A tryptophan on a loop is the most distinctive residue of this site on a DUF3830 family protein from Jiangella.

Target sequence: MTQKRIRLESGGVAAEALLLEENAPKATAALWEMLAEPIERKLISAKWSGDVGVLHPGEGPLRDVAELENPVTSIYPGAVVMRPRGSEILIGYGVGEYRWAVGVDYTTRLAKIVTNRTEFLSVVARTADQGPSTITVGRV

Starting nanobody: QLQLVESGGGLVQAGGSMRLSCAASGSLTNYLYGWHRQAPGKQRELVAAILNGLTAYDDSVKGRFTISRDNTKNTVYLQMNSLKVEDTAVYYCARYDSPSDPEPYWGQGTQVTVSS

Backbone model:
Amino acid sequence: MTQKRIRLESGGVAAEALLLEENAPKATAALWEMLAEPIERKLISAKWSGDVGVLHPGEGPLRDVAELENPVTSIYPGAVVMRPRGSEILIGYGVGEYRWAVGVDYTTRLAKIVTNRTEFLSVVARTADQGPSTITVGRV
Amino acid sequence: QLQLVESGGGLVQAGGSMRLSCAASGSLTNYLYGWHRQAPGKQRELVAAILNGLTAYDDSVKGRFTISRDNTKNTVYLQMNSLKVEDTAVYYCARYDSPSDPEPYWGQGTQVTVSS
Repeated sequence: MTQKRIRLESGGVAAEALLLEENAPKATAALWEMLAEPIERKLISAKWSGDVGVLHPGEGPLRDVAELENPVTSIYPGAVVMRPRGSEILIGYGVGEYRWAVGVDYTTRLAKIVTNRTEFLSVVARTADQGPSTITVGRV
Repeated sequence: QLQLVESGGGLVQAGGSMRLSCAASGSLTNYLYGWHRQAPGKQRELVAAILNGLTAYDDSVKGRFTISRDNTKNTVYLQMNSLKVEDTAVYYCARYDSPSDPEPYWGQGTQVTVSS
């Protein structure tokens, strides 16, 4: 069975992530719909969640996905997770745990990076020391 | 457009109690709501926060203040007990959409004055 993949690109480095369609069917379908055209967003380092890059998808189909699917608190290297209604998408580049000022909470794990993981995650990690960058997200 | 409307402030004697309300124009679910306060000449500081079932408090108010919510009325409350003169401030309701946002949505503020 062919599974859908998305392309993540930042700093001239690209990776592919596998959508976890069976585990997070609504979130992955809405993300796929949004990516009918590629999106370009600011990529920043997380404030409280550890070794995690963050982007804000903005308006679009993700706003309609209010449920948590495939819920996790941990954000492993190469994990791609999302808050309800797509308020943010997060990419783990090291040790991460989803955290607000009030403590640990859940996200939907909707994708995992399956190509070029080490090099791409090194680029995401640079946001911690070098400040915000740009990420492009599209369909493969 | 989100609107946050605070009410319930006023004058109270030290040792007294007061409840503040923050009426939101939309759902409370999966957003962090906080009560901040700003005393004259001081920076605005977060004193209590609620995210679904999680709460947190500044050390200066623990055991005296309780944040809660009513999802059917889209309202967040701050119950303030054992009030002290140093609790005098303008209290603001705020909504955070994500931990990475630098600025929340703010209400207009409500004055709380604690007299000795």

All structures and outcomes here come from computation, not laboratory measurement. Numbering runs sequentially along each chain. Edits are in the binder, and each mutant is compared with the reference, the best design so far.

## Mutant 1

Q: What follows from L to K at position 54, Y to M at 96 and S to Y at 100? The leucine rests on target V102, the tyrosine grazes target W100, and the serine skims target V54 and E88.

A: Predicted affinity is lower. No reliable pose emerges, so contacts cannot explain why.

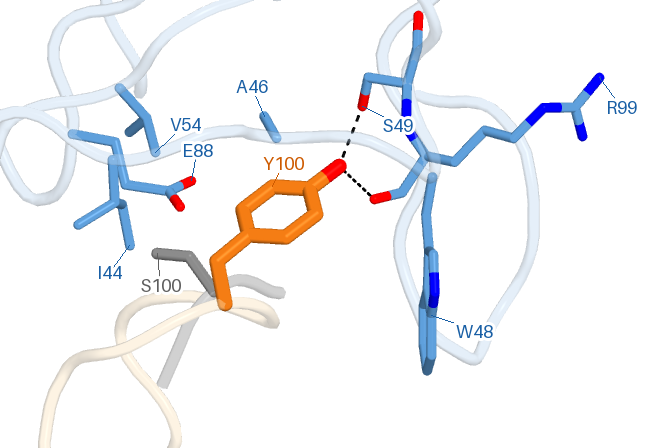
S to Y at 100 near target W48, V54 and E88, with the old side chain gray, the new orange and the target blue. Throughout, dashed lines are the polar contacts of just the one model drawn; the discussion ignores those that don't recur across predictions.

## Mutant 2

Q: How do N to G at position 30, N to D at 52 and L to R at 54 fare? The old residues meet target P84, D105 (faintly) and V102, respectively.

A: They are predicted to improve binding and enter the reference. Binder R54 keeps the V102 contact, hydrogen-bonds to target V104's backbone and pairs with target D105, while binder G30's backbone bonds to target R83. Arginine plausibly suits this loop by combining a greasy stem with a positive tip, though no edit is isolated.

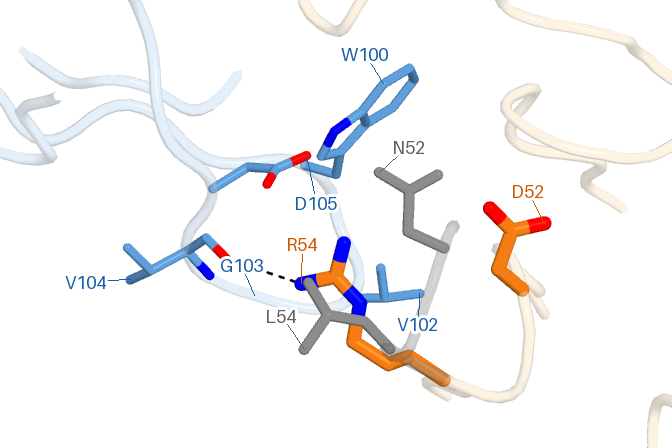
L to R at 54 and N to D at 52 near target V102, V104 and D105.

## Mutant 3

Q: In CDR2, I50 grazes target V102, and L51 lies against target W100 and V102. What about I to M at position 50 and L to W at 51?

A: Predicted affinity decreases sharply. No dependable pose results; tryptophan may be too bulky here.

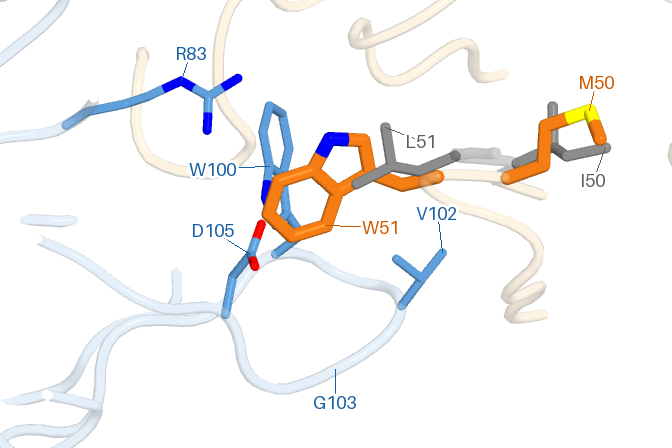
L to W at 51 and I to M at 50, overlaid on the reference pose near target W100 and V102.

## Mutant 4

Q: And L to Y at position 51 with A to N at 56? Both originals contact target V102, the leucine also W100.

A: This is expected to be a weaker binder. Those contacts persist, and binder N56 adds a hydrogen bond to target A101's backbone, leaving the loss unexplained.

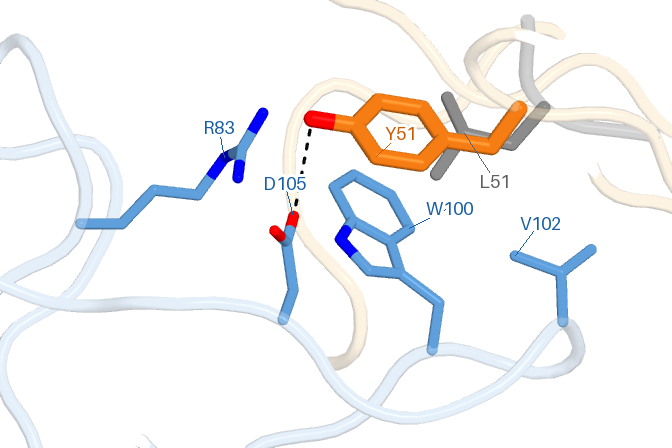
L to Y at 51 near target W100 and V102.

## Mutant 5

Q: Binder R54 pairs with target D105, and binder T55 brushes target V102. What do R to L at position 54 and T to I at 55 do?

A: They are predicted to impair binding severely. The pose is uncertain, but leucine cannot form the salt bridge, which probably contributes.

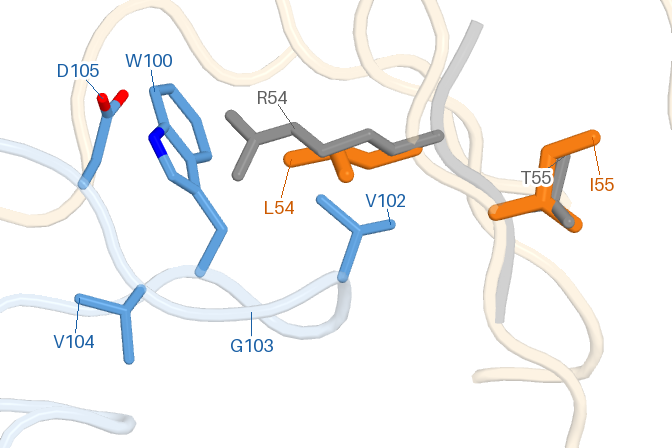
R to L at 54 and T to I at 55, overlaid on the reference pose near target V102 and D105.

## Mutant 6

Q: What if R to L at position 54 instead accompanies L to A at 32, whose leucine leans on target W100 and V102?

A: Predicted affinity is far lower. No trustworthy pose appears; the mutant presumably sacrifices both hydrophobic cover and the salt bridge.

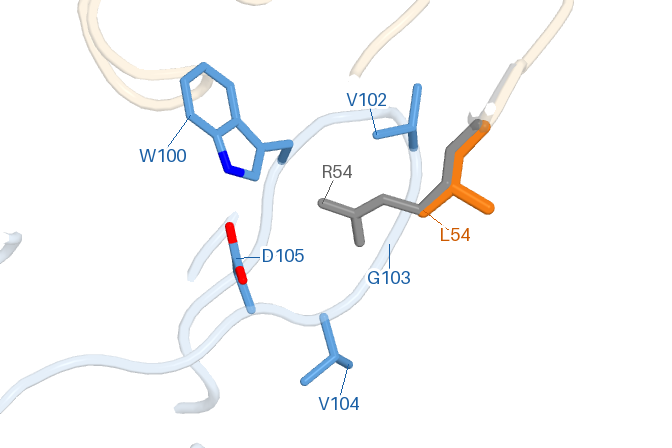
R to L at 54, overlaid on the reference pose near target W100, V102 and D105.

## Mutant 7

Q: How about R to L at position 54, A to N at 56 and P to F at 102? The arginine and alanine touch target V102, the proline target H56.

A: A weaker binder is expected. The pose shifts: binder F102 reaches target K47, while binder L32 and L51 leave target V102. New CDR1 contacts apparently fail to offset this and the lost salt bridge.

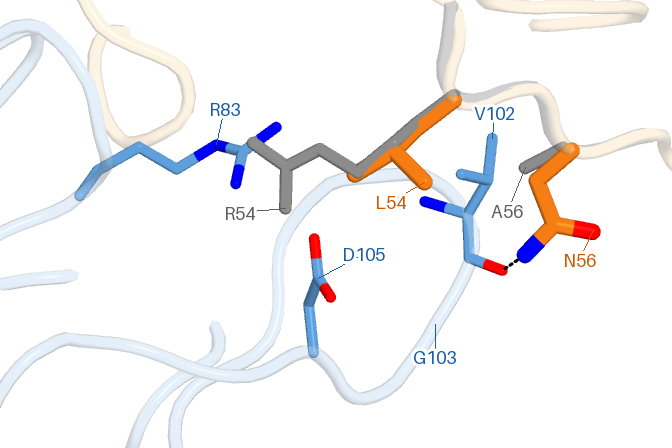
R to L at 54 and A to N at 56 near target V102 and D105, with the old binder overlaid on the new pose.

## Mutant 8

Q: What comes of R to G at position 54, D to S at 101 and P to E at 102? Their respective target neighbors include D105, the like-charged E88, and H56.

A: Predicted affinity decreases steeply, without a reliable pose. Any relief of charge repulsion may be outweighed by lost arginine and proline contacts.

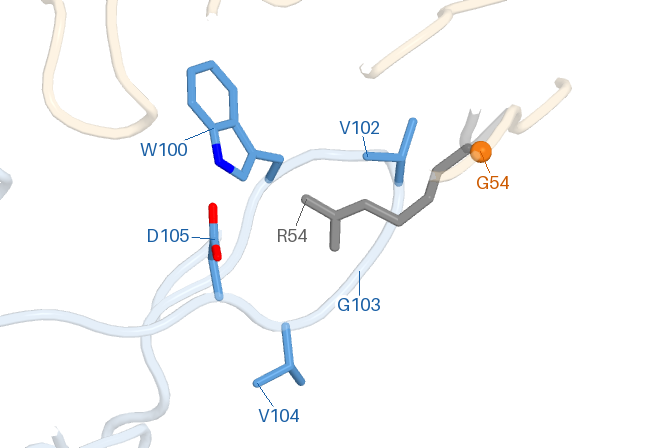
R to G at 54, overlaid on the reference pose near target V102 and D105.

## Mutant 9

Q: Binder R54 pairs with target D105, and binder S98 hydrogen-bonds to target E88. What of R to Q at position 54 and S to V at 98?

A: Predicted affinity is about unchanged, and the reference stays. In a shifted pose, the glutamine bonds to target R83 and touches W100, while the valine meets target V54, H56 and E88. These contacts may compensate for the salt bridge.

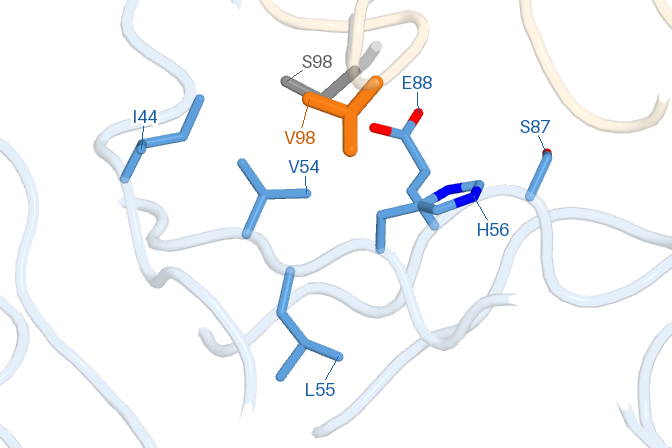
S to V at 98 near target V54, H56 and E88, with the old binder overlaid on the new pose.

## Mutant 10

Q: Do D to N at position 52 and E to H at 103 matter? Neither old residue consistently touches the target.

A: Predicted binding is much the same, and neither edit is kept. The replacements also lack lasting contacts, which likely explains it.

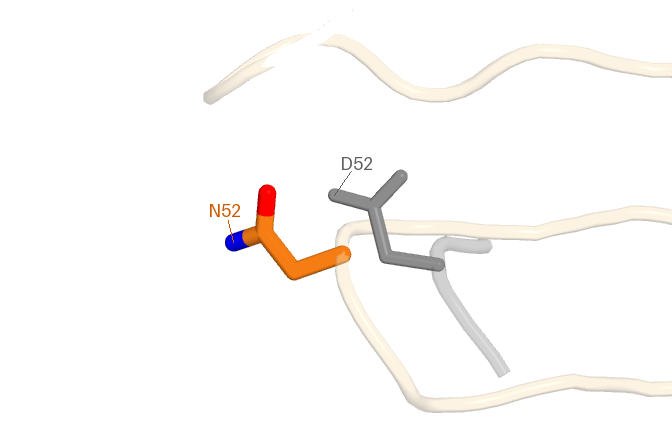
D to N at 52, with no target residue close enough to draw.

## Mutant 11

Q: In CDR3, Y96 rests on target W48 and S98 bonds to target E88. What happens with Y to R at position 96 and S to G at 98?

A: Predicted affinity increases, and both edits carry forward. The new residues only skim the target, but binder D101's backbone now bonds to target E88. Glycine may let the loop settle more comfortably, although the edits cannot be separated.

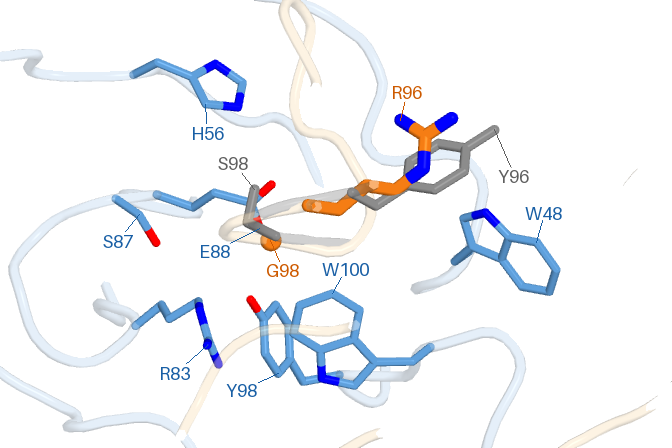
S to G at 98 and Y to R at 96 near target W48, E88 and W100.

## Mutant 12

Q: What do A to L at position 49 and A to Y at 56 bring? Both alanines touch target V102, the first only faintly.

A: This is expected to be a much stronger binder and becomes the reference. Binder Y56 lies against target A101, which binder L49 grazes. The nanobody shifts, its L32 and L51 leaving target V102 while its T29 and Y31 hydrogen-bond to target R63 and E59. Together, the larger side chains may favor a pose that engages CDR1.

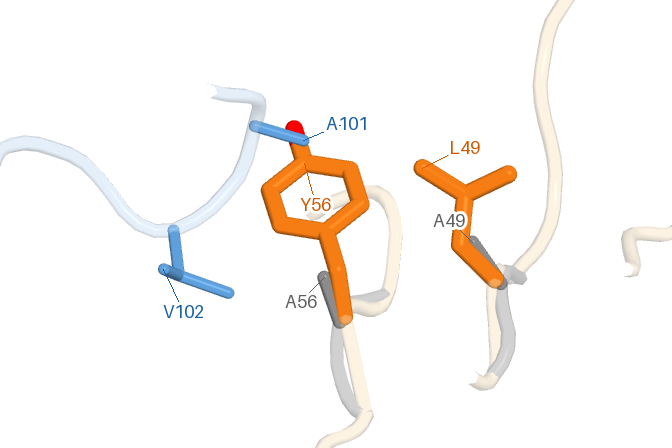
A to Y at 56 and A to L at 49 near target A101 and V102, with the old binder overlaid on the new pose.

## Mutant 13

Q: How do Y to W at position 31, L to Y at 51 and P to R at 99 fare? The tyrosine bonds to target E59; the leucine and proline both contact target R83 and W100.

A: They are predicted to impair binding greatly. The pose moves, with binder W31 on target R63 and R85, Y51 on target W100, and binder R99 hardly engaged. Losing the E59 bond and proline's snug fit probably contributes.

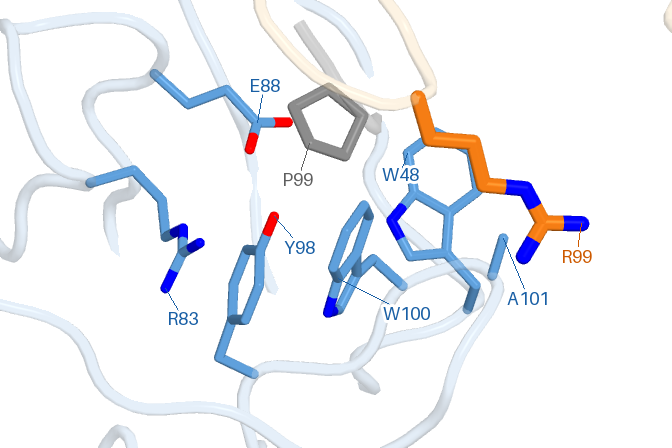
P to R at 99 near target R83, E88 and W100.

## Mutant 14

Q: What about S to F at position 27, L to T at 49 and G to A at 98? The originals lightly touch target E59, A101 and the H56, S87, E88 patch, respectively.

A: Predicted affinity is much lower. Binder F27 and T49 engage little, while A98 presses on that patch and binder D97 loses target H56. The added methyl may crowd CDR3 in this pose, though valine was tolerated in another.

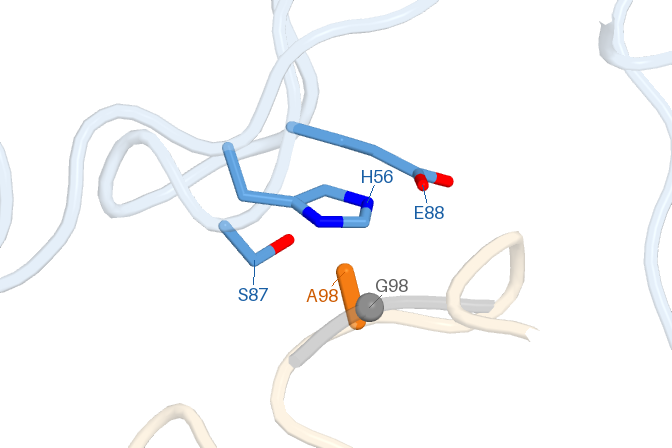
G to A at 98 near target H56, S87 and E88.

## Mutant 15

Q: Binder L51 sits against target R83 and W100, and binder D101 against target H56. What follows L to E at position 51 and D to E at 101?

A: A far weaker binder is expected. Binder E101 retains its contact and E51 pairs with target R83, but binder positions 51 and 54 both lose target W100. The salt bridge seems a poor trade for covering that ring.

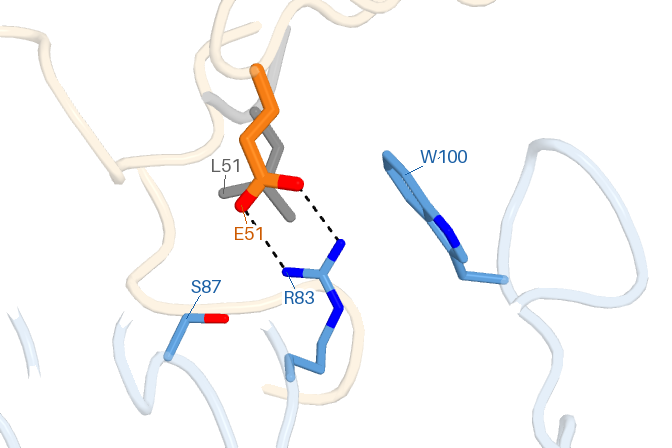
L to E at 51 near target R83 and W100.

## Mutant 16

Q: And L to G at position 51 with S to L at 100? The leucine contacts target R83 and W100; the serine touches target A46 and V54 and bonds to E88.

A: Predicted affinity decreases. Binder L100 adds target L90 and Y98 but lacks serine's side-chain hydrogen bond, and binder G51 loses target W100. Either loss could be responsible.

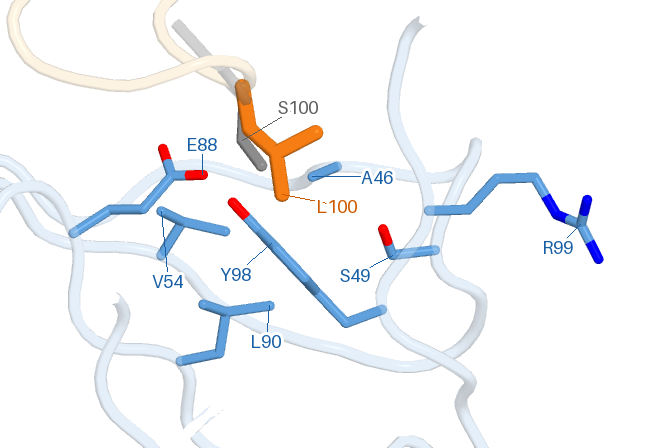
S to L at 100 near target E88, L90 and Y98.

## Mutant 17

Q: What results from P to A at position 99 and D to S at 101? The proline nestles among target R83, E88 and W100, and the aspartate touches target H56.

A: The pair is predicted to impair binding heavily. Binder A99's backbone bonds to target E88 and Y98, but binder S101 scarcely engages, and the shifted pose breaks CDR1's bonds to target R63 and E59. Proline's rigidity may help hold the arrangement.

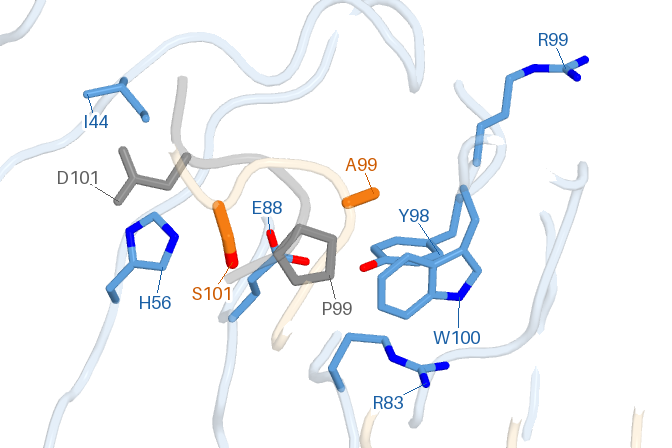
P to A at 99 and D to S at 101 near target H56, E88 and W100.

## Mutant 18

Q: What do G to R at position 30, Y to F at 56 and G to A at 98 do? Binder G30's backbone bonds to target S87, Y56 contacts target A101, and G98 grazes target E88.

A: Predicted affinity is far lower. Binder F56 keeps its contact and A98 presses on target S87 and E88. Binder R30 pairs with target E59 and D64 but approaches the positive R85, and binder T29 loses its contacts. Repulsion or crowding may outweigh the salt bridges.

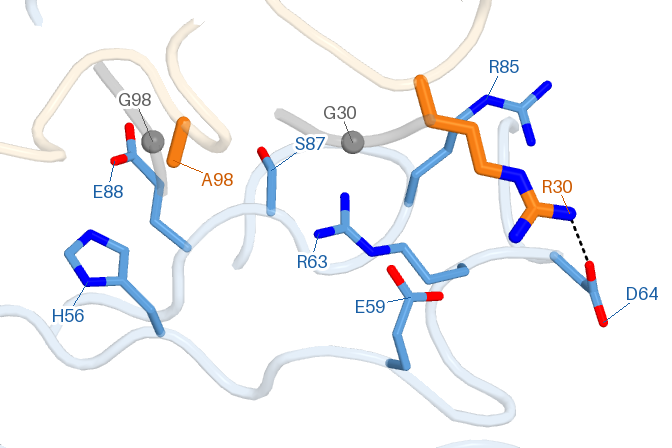
G to R at 30 and G to A at 98 near target E59, D64, R85 and E88.

## What the target wants

The best design is mutant 12, which includes the edits of mutants 2 and 11 and is predicted to bind far better than the start.

Final sequence: QLQLVESGGGLVQAGGSMRLSCAASGSLTGYLYGWHRQAPGKQRELVALILDGRTYYDDSVKGRFTISRDNTKNTVYLQMNSLKVEDTAVYYCARRDGPSDPEPYWGQGTQVTVSS

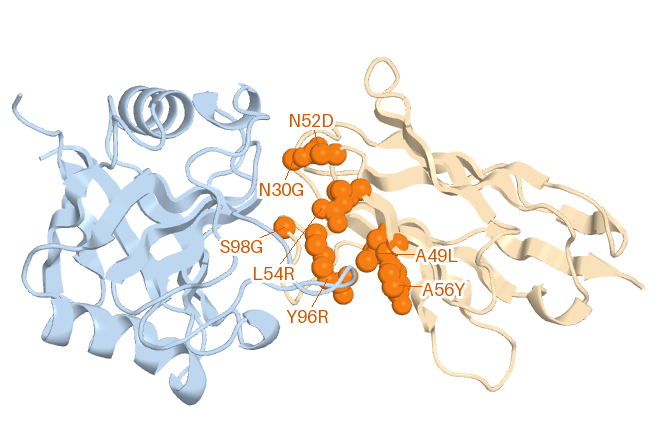
The final complex, with the target pale blue, the binder pale orange and side chains changed from the start as orange spheres.

The predictions favor surrounding target W100 with binder L32, L51, P99 and the stem of R54, whose tip pairs with target D105. They favor hydroxyls at binder 31 and 100 to hydrogen-bond with target E59 and E88, leucine at 49 together with tyrosine at 56 near target A101, and glycines at 30 and 98.

Because edits came in groups, single-position lessons remain inferences. The predictions disfavor aromatic, acidic or absent side chains at binder 51, leucine or glycine at 54, replacing P99 or D101, and enlarging those two glycines in the final pose. A new salt bridge is no guarantee of higher predicted affinity when existing contacts are lost.